Mutating a minibinder against a YncE family protein

The target was a YncE family protein from Erythrobacteraceae.

Target sequence: MSPDGSQLWVSSNRDNVAYRLDPDTLEVRAEVPTGKVPIRLAMHPGGDYVVSSNYGSGDLTVIDTSTDTVERTIPVSGSSEVAQVTLVFSEDGTRLYAAETATDTIAEVDFASGEVLRRLPTGPGDDGLAVID

Starting binder sequence: GRKYVLIVSLQDLTREELKIIAEKLRKVLKKARKNGMSKEEMLRELEELLEELYEEYGISPRDVDIRGFVIEQ

Computed backbone of the complex, before any changes:
């Protein structure tokens, strides 16, 4: 159970972890293992999940912020050659969009099931996904 | 109230650079909680922080991704 409402999360590509820091003291509160090269993080709108986009393993690590533990891993691109980078939640939190920059697609993922619903074409090298809130 | 979440993703940063970013983020969170920042104000603060990190410390925006979230309670 989080003692306050504020959260500070830092991923480390080198260490393949997501750190949770105390927002007042900066002490490491939790060290949560991810897939390889957790290059981006996204927060579910309710603050109850942090998700890492793992460039190296081509998957997503879903972290439960109430326990600071991995809930599940969602396979997406499956390969570092796809260059899976930017990750954003839809406004209602039901979808995740993962940029696959080497293939110029965006993987649309159903958050609840972990299913990759489809891949949407983008312009070349577009990893600048934005969430319209 | 509001909860404030800052998320940073680091690529190839040194411990010194990490310390600089962490201290700046702590100040942003403290300011956000004190002032009751809106989502728009948080985004503006983070854009200014990214500019400062590049201009003052030489930390490239390609090596760091910072996102801020405001969660209504």
């Amino acid at each position: 159970m989080s003692p306050d409402g504020s959260q500070l999360w830092v991923s480390s590509n080198r260490d393949n972890v997501a750190y949770r820091l105390d927002p007042d003291t900066l002490e490491v509160r939790a060290e949560v293992p991810t897939g390889k090269v957790p290059i981006r993080l996204a927060m579910h709108p309710g603050g109850d999940y942090v998700v890492s986009s793992n460039y190296g393993s081509g998957d997503l690590t879903v972290i439960d912020t109430s326990t600071d533990t991995v809930e599940r891993t969602i396979p997406v691109s499956g390969s570092s050659e796809v260059a899976q980078v930017t990750l954003v939640f839809s406004e209602d939190g039901t979808r995740l969009y993962a940029a696959e920059t080497a293939t110029d697609t965006i993987a649309e993922v159903d958050f609840a099931s972990g299913e990759v619903l489809r891949r949407l074409p983008t312009g070349p090298g577009d990893d600048g996904l934005a969430v319209i809130d | 109230g509001r909860k404030y979440v800052l998320i940073v993703s680091l690529q190839d940063l040194t411990r010194e650079e990490l310390k600089i970013i962490a201290e700046k983020l702590r100040k942003v969170l403290k300011k956000a909680r004190k002032n009751g920042m809106s989502k728009e104000e948080m985004l503006r603060e983070l854009e200014e922080l990214l500019e400062e990190l590049y201009e003052e410390y030489g930390i490239s925006p390609r090596d760091v991704d910072i996102r801020g979230f405001v969660i209504e309670q």

All structures and changes in binding described here were computed with a prediction model, and none was measured in the lab.

Step 1. Mutating the binder's I to R at position 71 was predicted to weaken binding. I71, in the binder's second strand, had rested against G46 in a target loop. Glycine offers no side chain for a charge to pair with, so a compact nonpolar residue may have suited that spot better than a long, charged one. The variant could not be placed reliably on the target, and the starting design remained the running best.

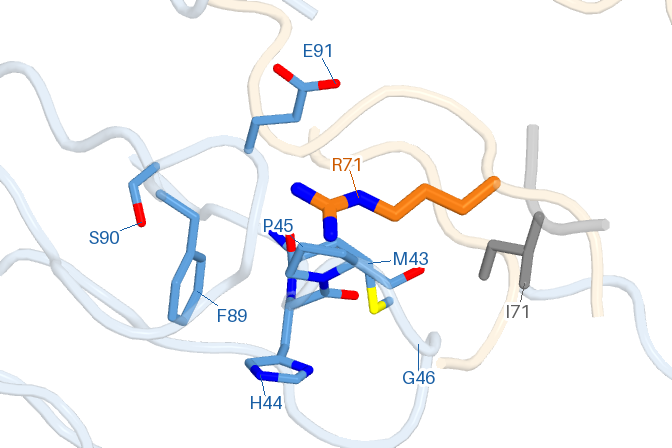
I to R at position 71, overlaid on the earlier pose near target M43, P45 and G46, with the old side chain gray, the new one orange and target residues blue. Each close-up shows one of several predicted models, with close polar atoms joined by dashes; the text goes by what most predictions agree on, which may be fewer bonds.

Step 2. Changing L to Q at position 6, in the binder's first strand, was predicted to be deleterious. L6 had made backbone hydrogen bonds with target Q7 and W9, pairing the two strands. Glutamine has the same backbone groups, so the cost probably came from losing a nonpolar side chain that supported the pairing or the binder's fold. No trustworthy pose emerged to test that idea, and L6 was kept.

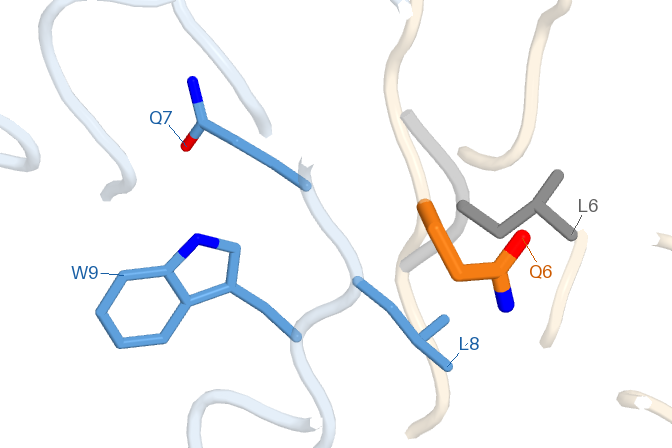
L to Q at position 6, with target Q7, L8 and W9.

Step 3. The mutation S to D at position 9 was predicted to be neutral. In the first strand, binder S9 had hydrogen bonded to target S11 and the backbone of L41 while lying against R40. Aspartate kept those contacts, touched target I39 and added a salt bridge with R40. The cost of stripping water from a carboxylate may have canceled the gain from the ion pair. The running best kept its serine.

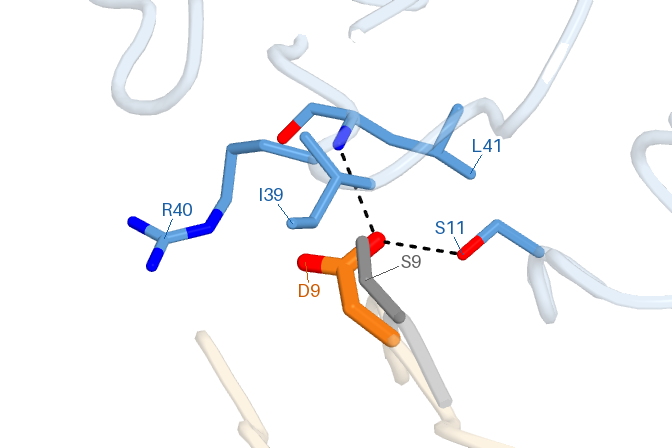
S to D at position 9, with target S11, I39, R40 and L41.

Step 4. Three mutations came together: Y to K at position 4, E to Q at position 23 and F to M at position 69. The set was predicted to diminish binding. Binder Y4 had paired through its backbone with target Q7, E23 in the first helix had touched target L26, and F69 in the second strand had lain against target M43. Replacing aromatic rings with flexible chains could have loosened the strands, but the variant's placement was too uncertain to single out any mutation. All three were dropped.

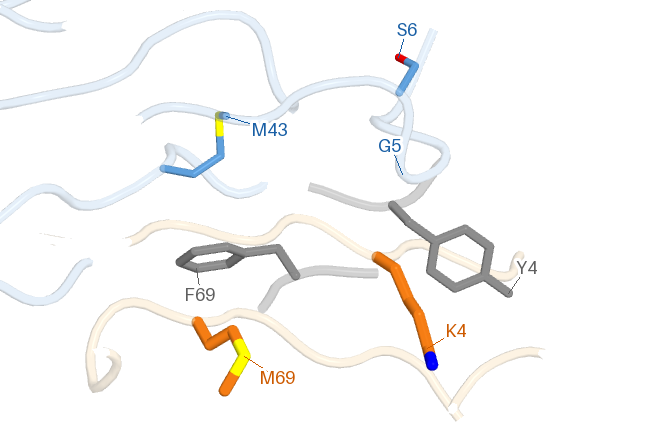
Y to K at position 4 and F to M at position 69, with target G5, S6 and M43.

Step 5. Swapping I to L at position 7 was predicted to boost binding greatly. In the middle of the first strand, binder I7 had contacted target L41, A42 and M43. Leucine held on to these and also reached target W9 and V50. The two side chains are isomers, but leucine branches one carbon farther from the backbone, which apparently let it fill this hydrophobic patch more completely. Elsewhere, binder D12 gained a salt bridge with target R14, and binder R67 a hydrogen bond to the backbone of target L41. This variant became the running best.

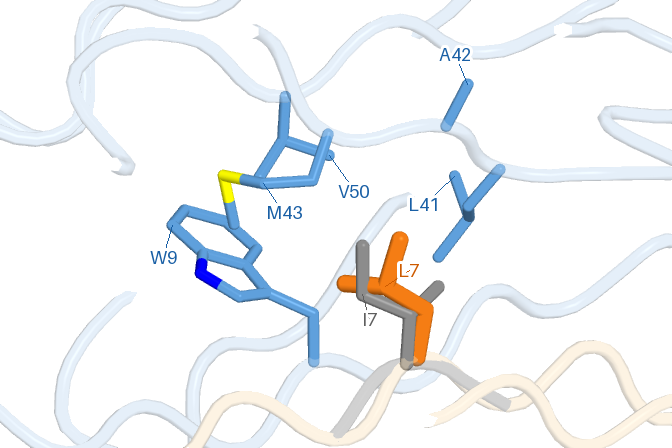
I to L at position 7, with target W9, L41, A42, M43 and V50.

Step 6. Combining L to Y at position 6, S to G at position 9 and E to Q at position 23 was predicted to be very harmful. Binder L6 had been paired with target Q7 and W9, S9 had hydrogen bonded to target S11 and the backbone of I39, and E23 had touched target L26. Glycine has no hydroxyl and tends to destabilize strands, while tyrosine may have been too bulky at position 6. Without a dependable model of the complex, these remained guesses, and the running best stood.

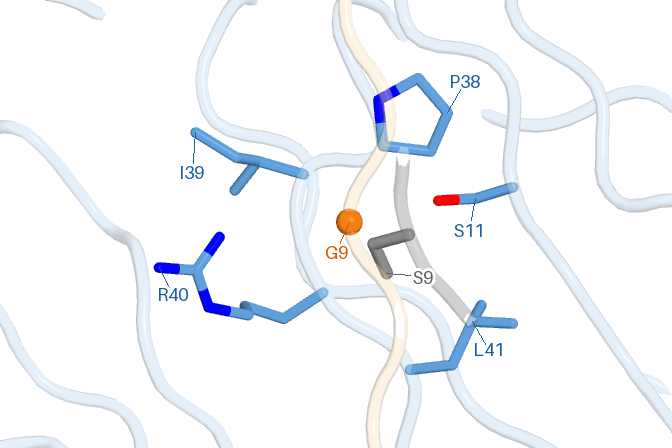
S to G at position 9, with target S11, I39, R40 and L41.

Step 7. The next set was L to E at position 18, K to R at position 30 and D to H at position 65, and it was predicted to strengthen binding substantially. Binder L18 and K30, both in the first helix, had made no lasting contact with the target. E18 now hydrogen bonded to target S12, and R30 formed a salt bridge with target D24 and a hydrogen bond to its backbone. In the second strand, H65 stayed against target R40, with a hydrogen bond in place of the salt bridge D65 had made.

Binder L10 and D12 also gained hydrogen bonds with target N13. Meanwhile, D12 lost its salt bridge with target R14, and binder A22 and L25 lost their packing against target L26 and L8, respectively. The helix plausibly benefited from offering polar partners to polar target residues, though no mutation was tested alone. All three were carried forward in the new running best.

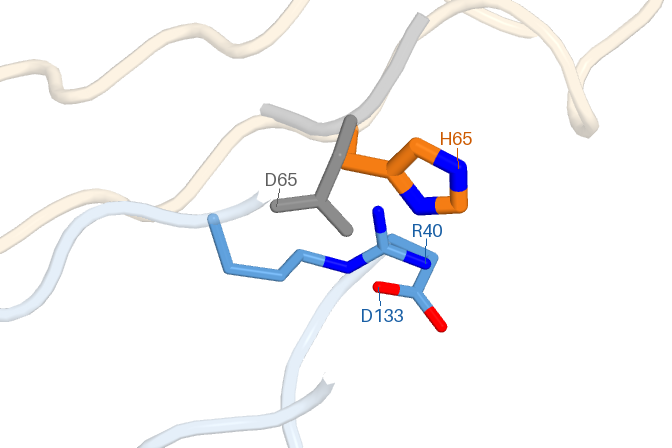
D to H at position 65, with target R40 and D133.

Step 8. Together, L to W at position 7, S to D at position 9 and R to N at position 33 were predicted to weaken binding severely. Binder L7 had occupied the patch between target W9 and M43, S9 had bonded to target S11, and R33 in the first helix had formed salt bridges with target D4 and D24. No convincing pose was found. Aspartate at position 9 had been neutral on the starting design, so an oversized tryptophan or the loss of R33's charge seemed likelier causes. The set was discarded.

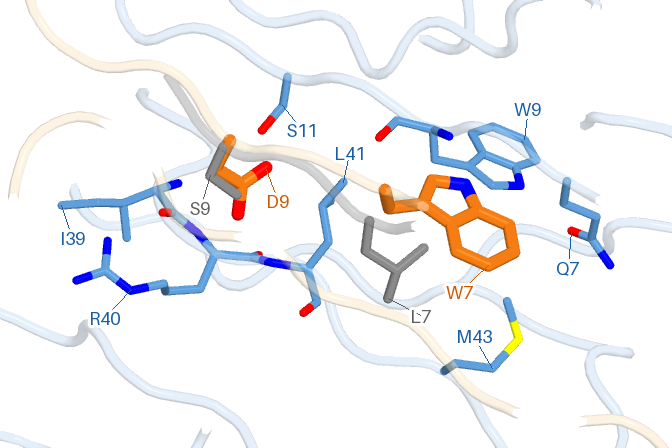
L to W at position 7 and S to D at position 9, overlaid on the earlier pose, with target W9, S11, R40, L41 and M43.

Step 9. A variant with K to Q at position 3, E to W at position 18 and L to W at position 43 was predicted to be deleterious. Binder K3 had lain against target D4 and G5; glutamine lost D4 but hydrogen bonded to target Q7 and the backbone of G5. W18 rested on target L21, giving up the bond from E18 to target S12. Position 43, in the binder's second helix, made no stable target contact with either residue. Binder L25 regained target L8, but Q11 left target I39 and D12 lost its bonds to target N13. The polar losses around S12 and N13 may have outweighed the gains, and nothing was kept.

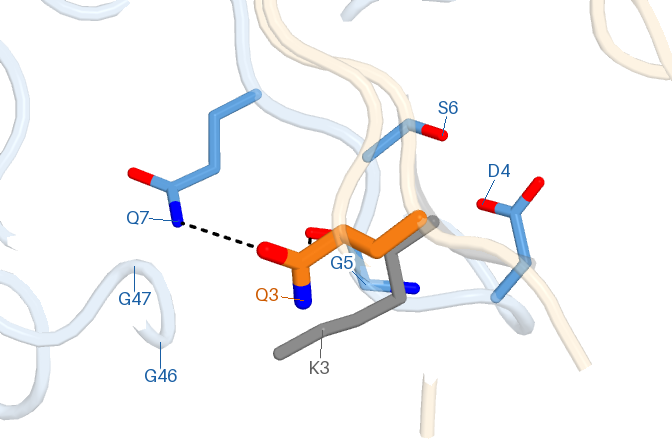
K to Q at position 3, with target D4, G5, S6 and Q7.

Step 10. On its own, V to T at position 5 was predicted to diminish binding sharply. Binder V5, in the first strand, had nestled against target Q7 and M43. Threonine is nearly the same shape but has a hydroxyl in place of a methyl group, which may have sat poorly beside the methionine. The model could not settle on a binding mode, and the old contacts did not fully explain so large an effect. Valine stayed.

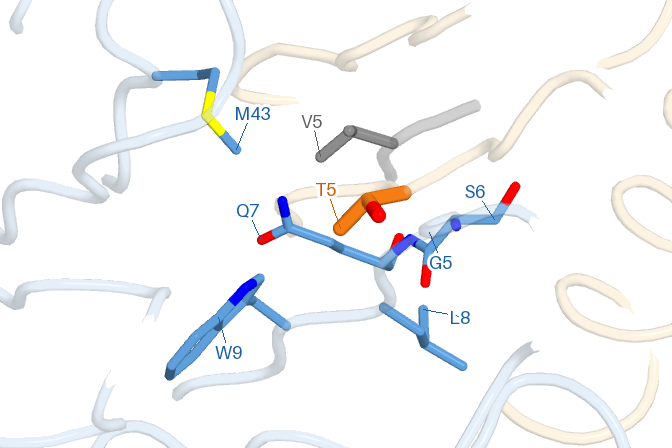
V to T at position 5, overlaid on the earlier pose, with target Q7, W9 and M43.

Step 11. Mutating Y to L at position 4, R to N at position 33 and I to Y at position 71 was predicted to be highly deleterious. The backbone of binder Y4 had bonded to target S6 and Q7, R33 had paired with target D4 and D24, and I71 had covered target G46. Asparagine is too short and uncharged to replace those salt bridges, and tyrosine may have crowded the G46 loop. The variant had no reliable pose, so the contributions could not be separated. The running best was unchanged.

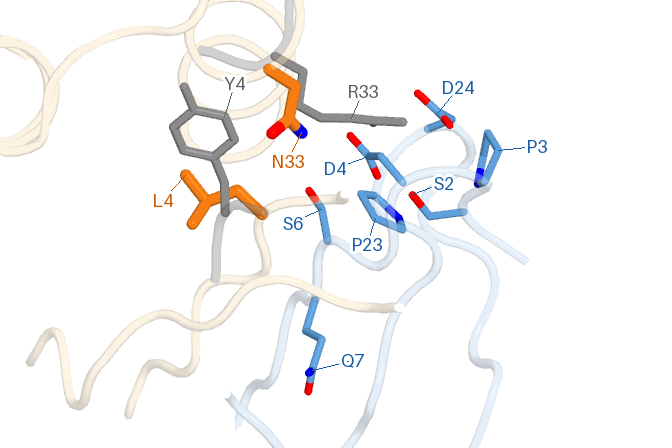
R to N at position 33 and Y to L at position 4, overlaid on the earlier pose, with target D4, S6, Q7 and D24.

Step 12. The mutations K to Q at position 3, R to F at position 33 and I to V at position 71 were jointly predicted to be harmful. Binder Q3 kept target G5 but lost D4, and F33 found nothing to replace the salt bridges with target D4 and D24. V71 still touched target G46, and binder A22 returned to target L26. Removing positive charge beside these acidic loops was a plausible cause, although it was not isolated. None of the mutations was retained.

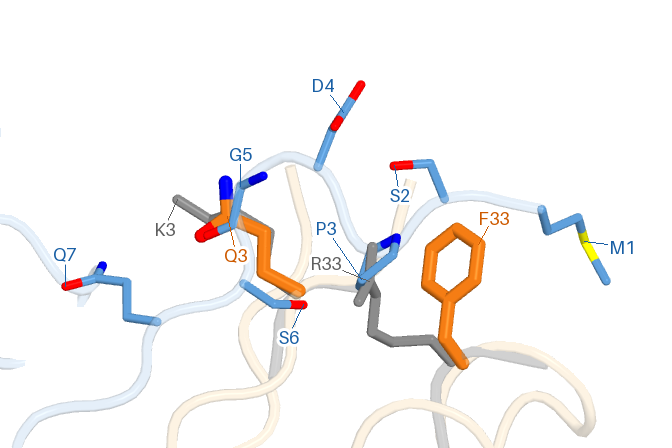
R to F at position 33 and K to Q at position 3, with target P3, D4, G5 and Q7.

Step 13. I to R at position 71, this time made on the current running best, was predicted to weaken binding greatly. Arginine lost isoleucine's contact with target G46 and made no persistent one of its own. Binder R67, on the same strand, also lost its hydrogen bond to the backbone of target L41. This suggested that I71 helped hold the second strand against the target, consistent with step 1. Isoleucine was kept.

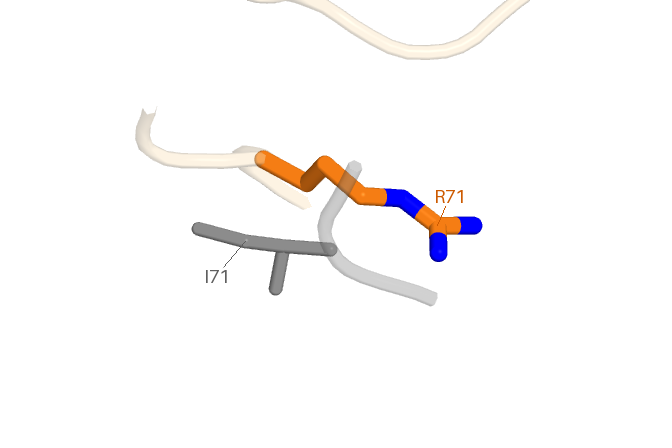
I to R at position 71, with the old binder overlaid on the new pose and no target residue near enough to draw.

Step 14. Changing I to F at position 66, in the second strand, was predicted to be very harmful. Neither side chain made sustained contact with the target. Even so, binder D12 lost its hydrogen bonds to target N13, and binder E18 lost its bond to target S12. The effect was presumably indirect, with the larger ring disturbing the binder's own packing and shifting those residues. The mutation was rejected.

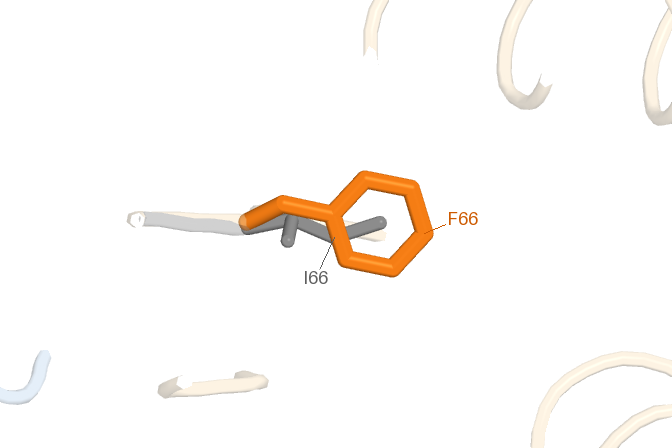
I to F at position 66, with no target residue near enough to draw.

Step 15. The mutation R to L at position 67 was predicted to diminish binding by a wide margin. From the second strand, binder R67 had hydrogen bonded to the backbones of target L41 and L87. Leucine's side chain cannot donate such bonds, and it instead touched target Y97 in a different binding pose. Arginine's long reach and hydrogen-bond donors therefore seemed to help fix the binder's orientation, and R67 remained.

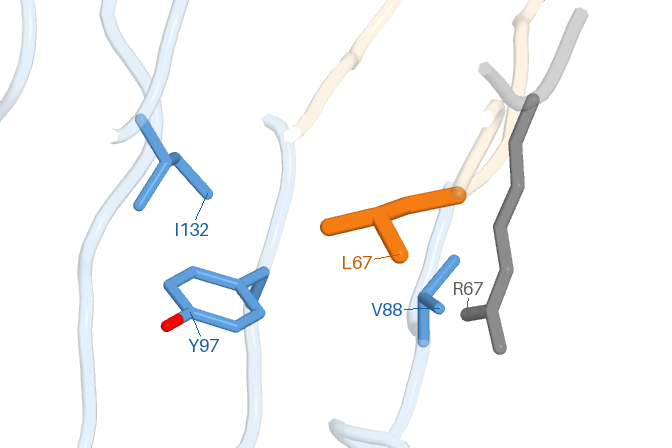
R to L at position 67, with the old binder overlaid on the new pose and target V88, Y97 and I132 drawn.

Step 16. A set of V to Y at position 8, L to W at position 25 and R to N at position 33 was predicted to weaken binding drastically. Binder V8 had paired with the backbones of target W9 and S11 and packed against V10. In the first helix, binder L25 had only grazed target L8, while R33 had engaged target D4 and D24. The added rings may have overfilled the space along the target strand, on top of the lost charge. The complex could not be modeled with confidence, and the set was dropped.

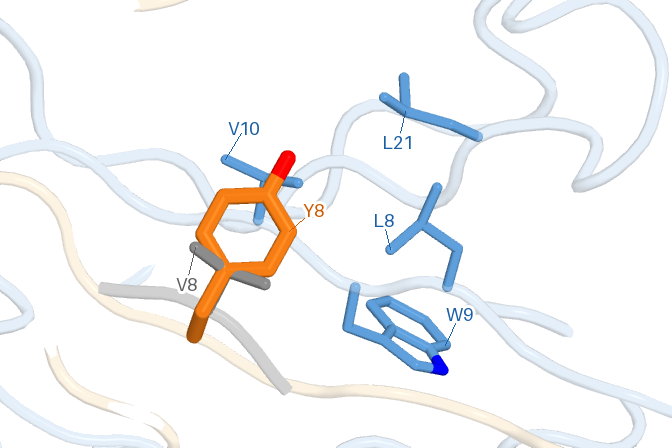
V to Y at position 8, overlaid on the earlier pose, with target L8, W9, V10 and L21.

Step 17. Making V to N at position 5, L to A at position 50 and R to E at position 67 was predicted to be deleterious. Binder N5 kept valine's contacts with target Q7 and M43 and added a hydrogen bond to the Q7 backbone. Position 50, in the second helix, had no regular target contact before or after. Binder E67 lost the bonds to the target L41 and L87 backbones and merely brushed L41, while binder A22 regained target L26. A carboxylate cannot donate to backbone carbonyls, which may explain the decline. The contacts did not show why this set cost less than the single mutations in steps 10 and 15, but position 5 evidently could hold a polar residue without losing the pose. The running best stayed as it was.

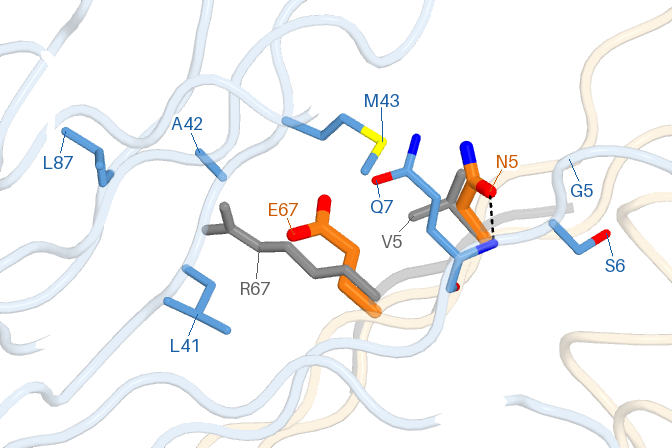
V to N at position 5 and R to E at position 67, with target Q7, L41, M43 and L87.

The best design overall came from step 7 and carried I to L at position 7, L to E at position 18, K to R at position 30 and D to H at position 65. It was predicted to bind far more strongly than the starting design, with a confidently modeled interface.

Final binder sequence: GRKYVLLVSLQDLTREEEKIIAEKLRKVLRKARKNGMSKEEMLRELEELLEELYEEYGISPRDVHIRGFVIEQ

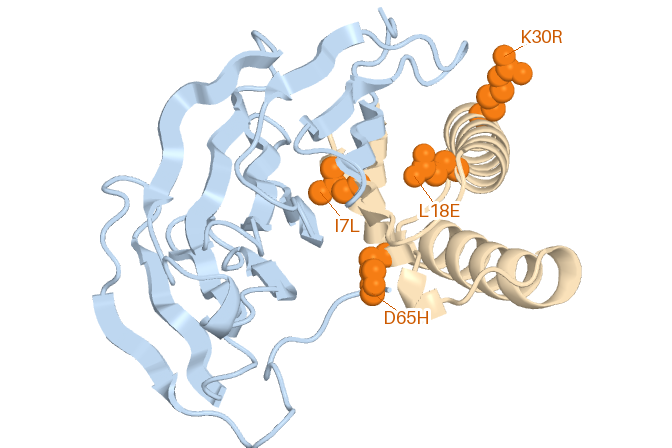
The final complex, with the target pale blue, the binder pale orange and the side chains that differ from the start as orange spheres.

For this target, the predictions favored a binder whose first strand, from Y4 to L10, paired with the target from Q7 to S11 and on to N13. That strand did best with modest nonpolar side chains: valine at position 5, leucine at 6 and, most clearly, leucine at 7 against target W9, L41, A42, M43 and V50. Position 9 accepted serine or aspartate as a partner for target S11. On the second strand, the predictions favored arginine at 67 for the target L41 and L87 backbones and a compact hydrophobic residue at 71 against target G46.

With evidence only from combined mutations, they also favored arginines at binder positions 30 and 33 facing the target's acidic loops, glutamate at 18 for target S12 and histidine at 65 beside target R40. The changes they disfavored individually were threonine at 5, glutamine at 6, phenylalanine at 66, leucine at 67 and arginine at 71. Large aromatics at 6, 7 or 8 and loss of the charge at 33 also looked worth avoiding, though those were only tested alongside other mutations.